Nanobody mutations against a cyanobacterial HMA domain

A glutamine on one strand of the target, an HMA domain-containing protein from Cyanobacteriota, lay where the CDR1, CDR2 and CDR3 loops of the starting nanobody met. All structures and binding effects here were computed, and would need confirming by experiment.

Target sequence: MTLQLTRDFTIEVIDLNRVEIMTLQFKVPNMACSACGDTITKAIKAIDPVATVQTNSKTKLVEVDTQASEAEILQAITEAGYTVA

Starting nanobody: QVQLQESGGGLVAAGGSLRLSCAASGNVDSISISGWYRQAPGKERELVASITFFGRPNYADSVKGRFTISRDNAKNTVYLAMASLKPEDTAVYYCAAGTLVIIRGGRLPEEDVDYWGQGTQVTVSS

Predicted structure:
Amino acid sequence: MTLQLTRDFTIEVIDLNRVEIMTLQFKVPNMACSACGDTITKAIKAIDPVATVQTNSKTKLVEVDTQASEAEILQAITEAGYTVA
Amino acid sequence: QVQLQESGGGLVAAGGSLRLSCAASGNVDSISISGWYRQAPGKERELVASITFFGRPNYADSVKGRFTISRDNAKNTVYLAMASLKPEDTAVYYCAAGTLVIIRGGRLPEEDVDYWGQGTQVTVSS
């Protein structure tokens, strides 16, 4: 998200042209409950505090909208003790 | 295994609307992404739309602005709302589902489809 502050607009949030937001969905087989999903969310937001994270422990799915790279997100998950399989 | 059951196909006048449904049963928790493909007579099967479990859609350019994919996870059902239908939308529409471990940008390539429905005919009369 790029915010442009010029004399010719009052308040406007301009679409991001230099910050890549990616959507990534992956399976985490050892995410057994909602508390695991909360831990995964916290780990991801430690990398990108403005990320959007959704989790579901029944399907083992996590979806992330983030400015961080795929590698950074997957590393954060692994370091928190979870497997992406 | 997963079974996919389509419904909602039929005959509709050009400019009309139709809603397809795809109910999933069996090992439905394994599904990470669902979608719709279509195949007109004499043509290759093509992606129409796909949607992740959490609702991230992806559309073919030919249907953007006219078709809407959605899902109801409580019912394990995916929908394709088709508006402003044209004769070139005439095809057999197939529900598709994938069990991919990693999905980037909500895409479901045909080679990654693990389960297909039987197909439902949509015919748009001029």

Numbering is sequential along each chain and follows no antibody scheme. The glutamine was target Q25. The binder's CDR3 paired backbone to backbone with that strand at T23, Q25 and K27, while CDR2 covered target residues from Q54 to D65. Every mutation was made in the binder, on the best design so far, called the incumbent.

The first mutant was F54K/R56H/I103Q. In CDR2, F54 lay against target Q54, T55, N56, L61, V62 and E63, called the patch below, and R56 formed salt bridges with target E63 and D65. In CDR3, I103 paired with target Q25. On a quick pass, the mutant seemed to hurt predicted binding badly. It could not be placed reliably on the target. Losing the ring, the salt bridges or the hydrophobic strand residue could each have contributed.

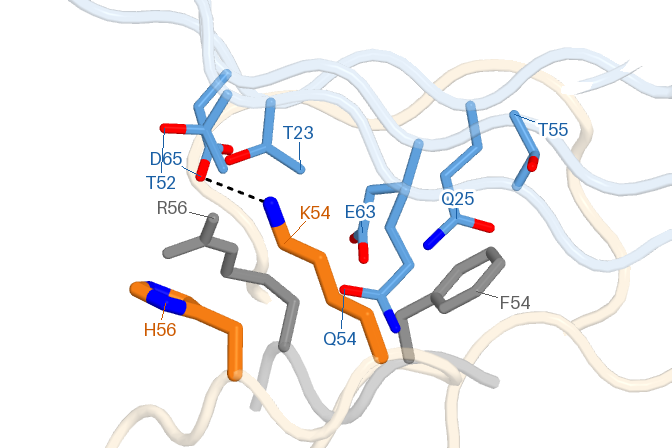
F54K and R56H, with old side chains gray and new ones orange, beside target T23, Q25, Q54, E63 and D65 in blue. These views use one predicted model apiece and draw its polar contacts as dashes; the description keeps to bonds found in a majority of the models.

F54L/R104N/G105N changed the ring on the patch, the CDR3 arginine that bridged to target E70, and the glycine paired with target T23. The call was that predicted binding was far down. No dependable pose emerged. Leucine is hydrophobic but lacks a broad flat face, which may have mattered, although the asparagines were not tested separately.

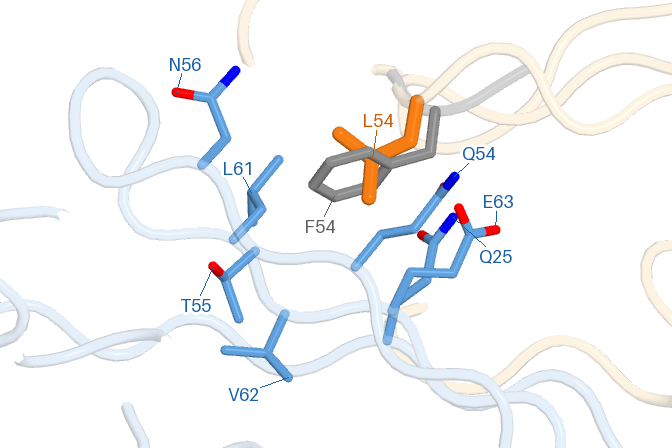
F54L beside target Q25, Q54, N56, L61 and E63.

V101T/R104Y altered only CDR3, where V101 paired with the backbone of target K27 and rested on A85, and R104 bridged to target E70. The computed outcome was a gain in binding, and this mutant became the incumbent. T101 kept valine's contacts, while Y104 lay against target L24 and E70 and hydrogen-bonded to the latter. Binder I102 lost touch with target V84. Tyrosine's combination of ring and hydroxyl plausibly suited this partly hydrophobic, partly acidic spot, though neither mutation was isolated.

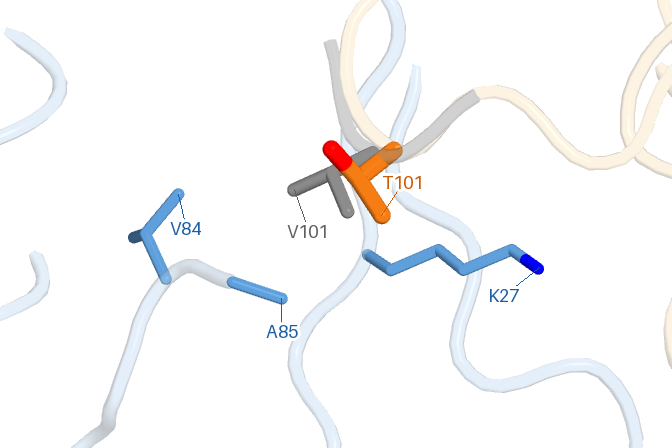
V101T beside target K27, V84 and A85.

T101Y/Y104T exchanged the threonine by target K27 and A85 with the tyrosine by target L24 and E70. Relative to the incumbent, it was predicted to bind far worse. Y101 touched target Q25 and no longer paired with K27, T104 only grazed target T23, and binder F54 left target V62. The shifted contacts suggested that CDR3 had slipped along the strand.

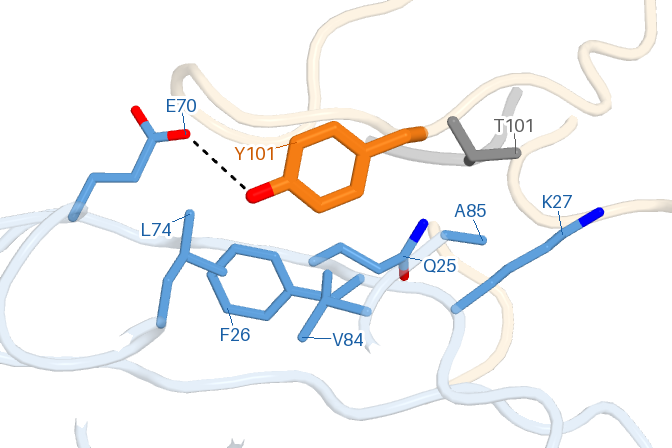
T101Y beside target Q25, F26, K27, V84 and A85.

F54Y/I103L added a hydroxyl to the ring on the patch and moved the side-chain branch of the residue paired with target Q25. I'd call it a heavy loser for predicted binding. The model found no convincing arrangement. The patch may have had no room for the hydroxyl, or leucine may have supported the strand less well than beta-branched isoleucine.

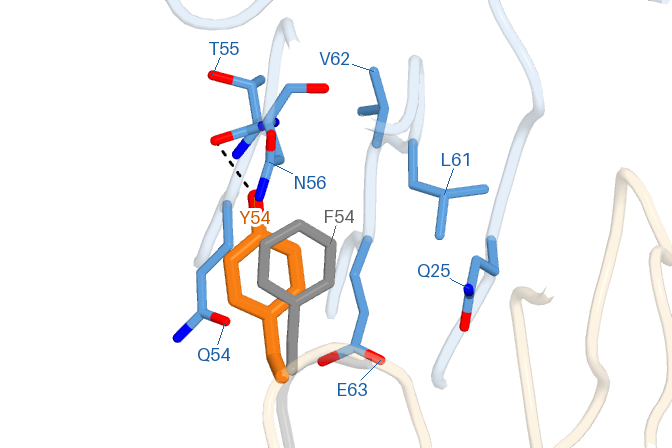
F54Y beside target Q54, T55, N56, L61, V62 and E63.

F54S/L100W changed the same ring and a CDR3 leucine that only brushed target K27. Its computed classification was strongly affinity-reducing. The complex was too uncertain to yield contacts. Serine would be expected to leave much of the patch uncovered, and the bulky tryptophan might also have disturbed CDR3.

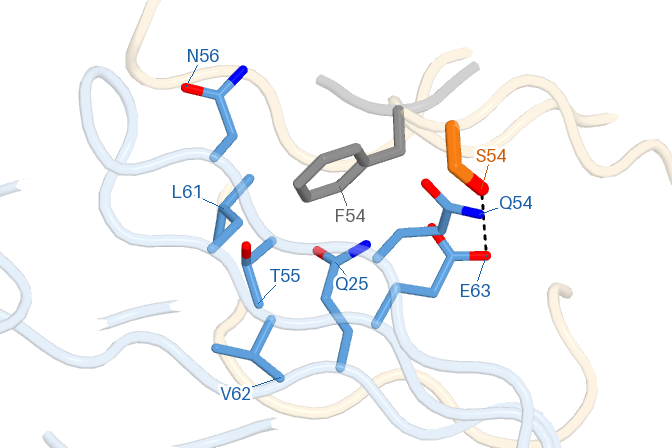
F54S beside target Q25, Q54, N56, L61 and E63.

T101P/Y104R replaced the threonine paired with target K27 and the tyrosine on target L24 and E70. At first reading, it appeared to hurt modelled binding. P101 kept the backbone bond, presumably through its carbonyl, and still touched target A85. R104 lay against target L24 and regained the E70 salt bridge. With so much preserved, the contacts did not explain the loss.

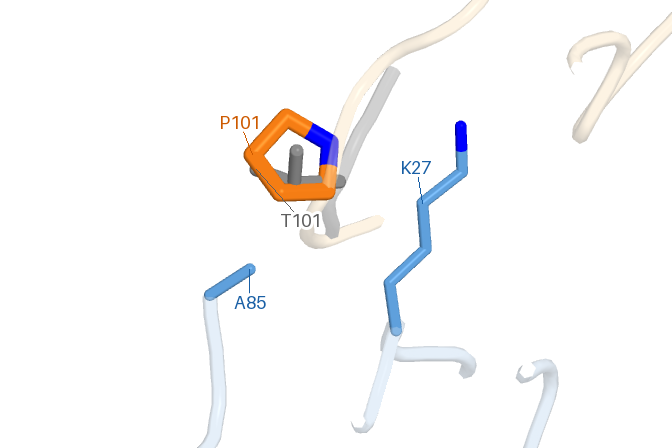
T101P beside target K27 and A85.

T52S/F54W fell within CDR2, where T52 touched target Q25 and hydrogen-bonded to E63, and F54 covered the patch. The call here was that predicted binding was down. S52 kept the hydrogen bond but lost contact with target Q25, while W54 reached the same residues as phenylalanine. The larger ring may have fitted less comfortably, but its effect could not be separated from serine's.

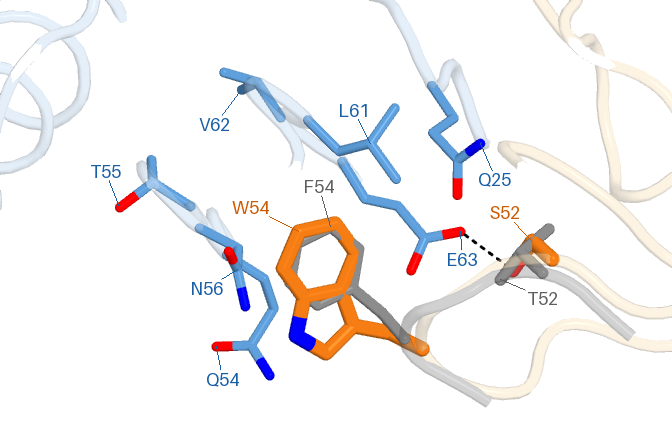
F54W and T52S beside target Q25, Q54, N56, L61 and E63.

R56K/I103V shortened two side chains. R56 by then touched target T23 and bridged to D65, and I103 both paired with and leaned on target Q25. The predicted outcome was a gain in binding, and both mutations were carried forward. K56 kept only the T23 contact, and V103 only the backbone bond. These losses did not explain the improvement, but they suggested that the salt bridge was dispensable and that valine was enough to hold the strand.

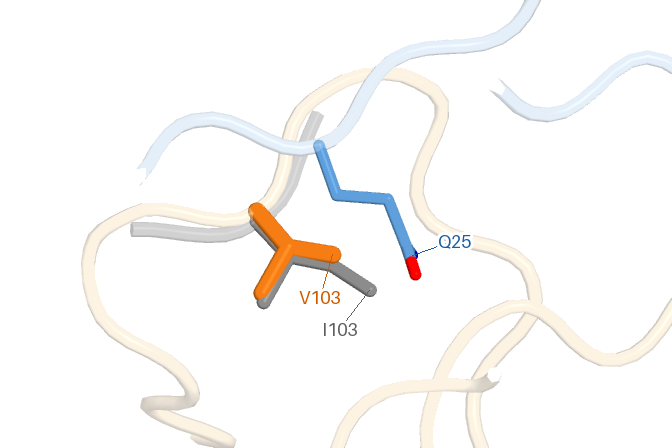
I103V beside target Q25.

S30D/F54R/I102W spanned the loops: S30 in CDR1 made a backbone hydrogen bond to target K27, F54 sat on the patch, and I102 in CDR3 touched target F26. Compared with the incumbent, the mutant was expected to bind far worse. It had no trustworthy pose. Putting a charge against target L61 was one plausible cost, with the other mutations' shares unknown.

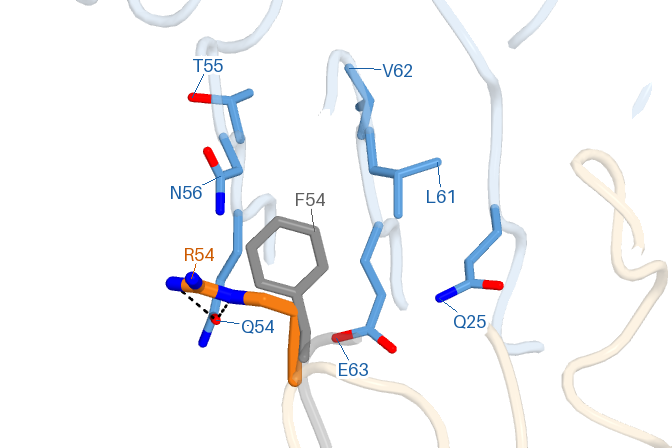
F54R beside target Q54, T55, N56, L61 and E63.

T101Y/I102R changed neighbours in CDR3. T101 hydrogen-bonded to the backbones of target K27 and A85, and I102 rested on target F26. I'd call it about neutral for predicted binding, and the incumbent stayed. Y101 kept the K27 pairing and lay against target K27 and A85. R102 still touched target F26, bridged to E70 and bonded to the A85 backbone. Binder F53 lost its bond to target Q25, however, and F54 its contact with target V62, perhaps cancelling the gains. Tyrosine could evidently fit at 101, which cast suspicion on Y104T in the earlier exchange.

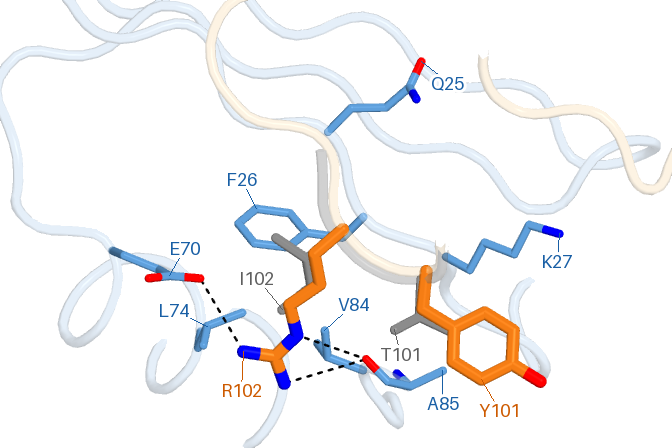
T101Y and I102R beside target F26, K27, E70, V84 and A85.

T52S/T101V/G105N changed the threonine on target Q25 and E63, the threonine on target K27 and A85, and the glycine paired with target T23. It was classed as affinity-enhancing in the prediction and became the incumbent. S52 kept only its E63 bond. V101 gave up the hydrogen bond to target A85 but packed against both V84 and A85, and N105 added a bond to the target T23 backbone. Binder F54 gained packing and a backbone bond with target Q25, and I102 reached target L24. The interface seemed to have settled more closely, though no single mutation could be credited.

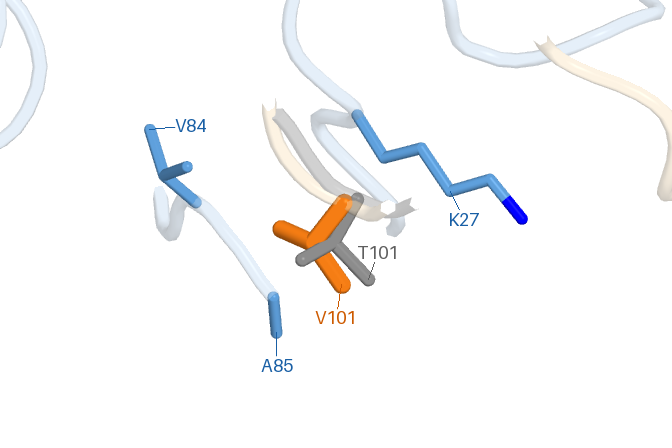
T101V beside target K27, V84 and A85.

F53S/F54S replaced adjacent CDR2 rings. F53 lay on target N56, T59 and L61, and F54 on the patch and target Q25. A quick look indicated severe harm to predicted binding. No reliable placement was found. Both mutations stripped away aromatic surface, which implied that the pair helped anchor the binder around target L61.

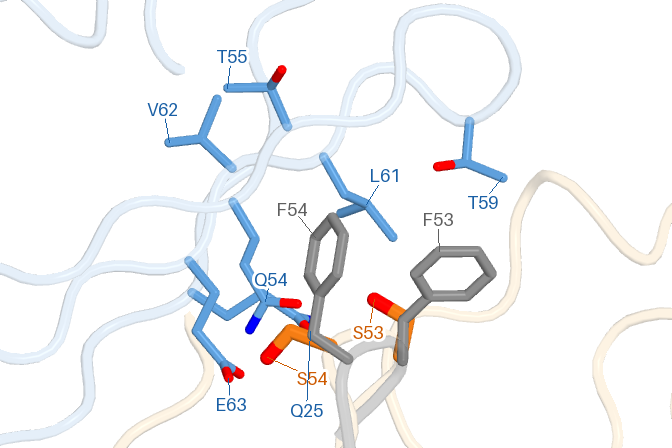
F53S and F54S, drawn on the incumbent's pose, beside target Q25, T59, L61 and E63.

K56G/V103T changed the lysine against target T23 and the valine paired with target Q25. The computed call was that binding was down. G56 only skimmed target E63, while T103 kept its pairing. Binder F54 lost its bond to target Q25, and I102 left target L24. Glycine's flexibility or threonine's polarity may have loosened the neighbouring contacts.

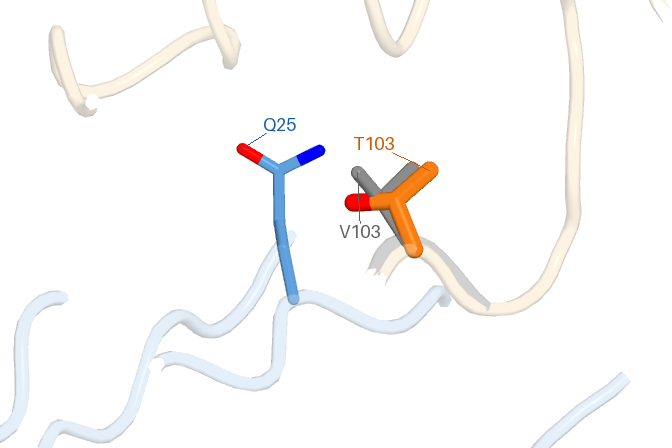
V103T beside target Q25.

I31V/L100K/I102A altered I31 in CDR1 and L100, which lightly touched target L61 and K27 respectively, and I102, which sat against target L24 and V84. The modelled outcome was a loss of binding. V31 and K100 made no lasting contact, and A102 scarcely reached target Q25 and F26. Binder N105 picked up target M22, but S30, S32 and F54 lost interactions with target K27, L61 and Q25 respectively. Reduced hydrophobic packing at 102 and a disturbed CDR1 were both possible causes.

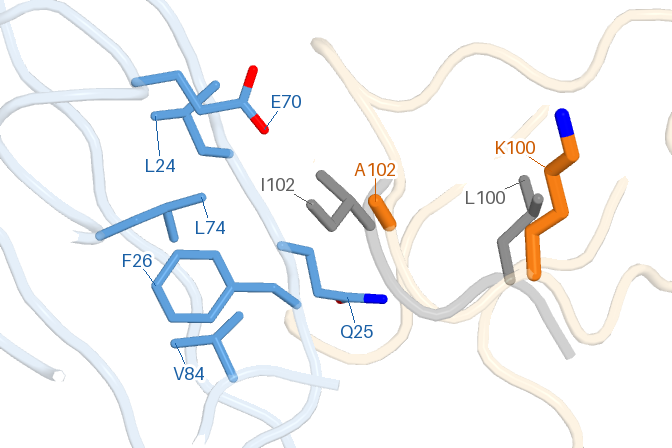
I102A and L100K beside target L24, Q25, F26, L74 and V84.

D29K/F54I/N105F changed the CDR1 aspartate against target K58 and T59, the ring on the patch, and the asparagine bonded to target T23. Relative to the incumbent, it was predicted to bind far worse. Its position on the target was unresolved. Repulsion from target K58, loss of the flat ring and crowding near target T23 could all have played a part.

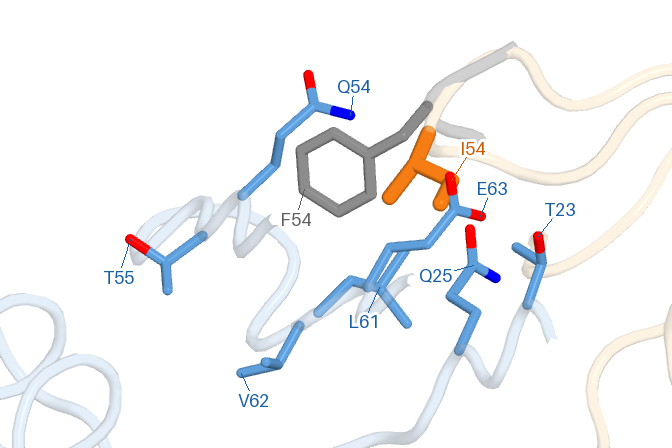
F54I, drawn on the incumbent's pose, beside target Q25, Q54, L61 and E63.

The best design overall carried T52S/R56K/I103V/R104Y/G105N, with position 101 back at its original valine. It was predicted to bind far better than the starting nanobody, and its interface was modelled with confidence.

Final nanobody: QVQLQESGGGLVAAGGSLRLSCAASGNVDSISISGWYRQAPGKERELVASISFFGKPNYADSVKGRFTISRDNAKNTVYLAMASLKPEDTAVYYCAAGTLVIVYNGRLPEEDVDYWGQGTQVTVSS

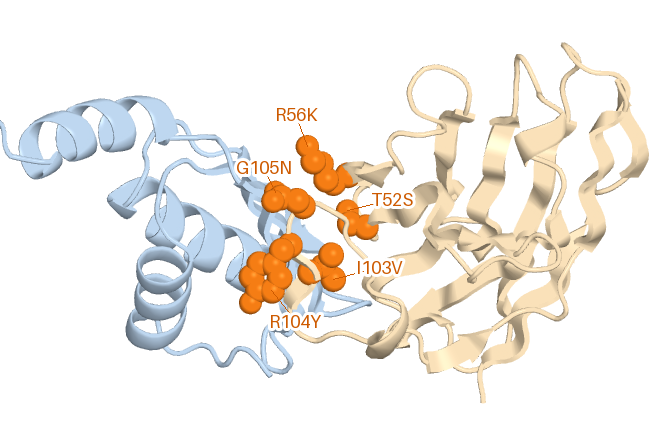
The final complex, with the target pale blue, the binder pale orange and side chains that differ from the start shown as orange spheres.

The predictions favoured a binder that covered the surface around target L61 with phenylalanines at 53 and 54, and that paired CDR3 positions 101, 103 and 105 with the backbone of target K27, Q25 and T23. Along CDR3, the preferred combination was small, beta-branched valines at 101 and 103, a hydrophobic isoleucine at 102 for target L24 and V84, tyrosine at 104 for target L24 and E70, and a hydrogen-bonding asparagine at 105. A small hydroxyl side chain at 52 served target E63, lysine at 56 rested on target T23, and CDR1 stayed unchanged. The best design needed no salt bridge to the target.

The predictions argued most consistently against replacing binder F54: every mutant that did so fared worse, and only the one with tryptophan kept a credible pose. They also disfavoured mutants that cut positions 56, 102 or 104 down to small residues. Because mutations always came in groups, each single-position preference remained an inference.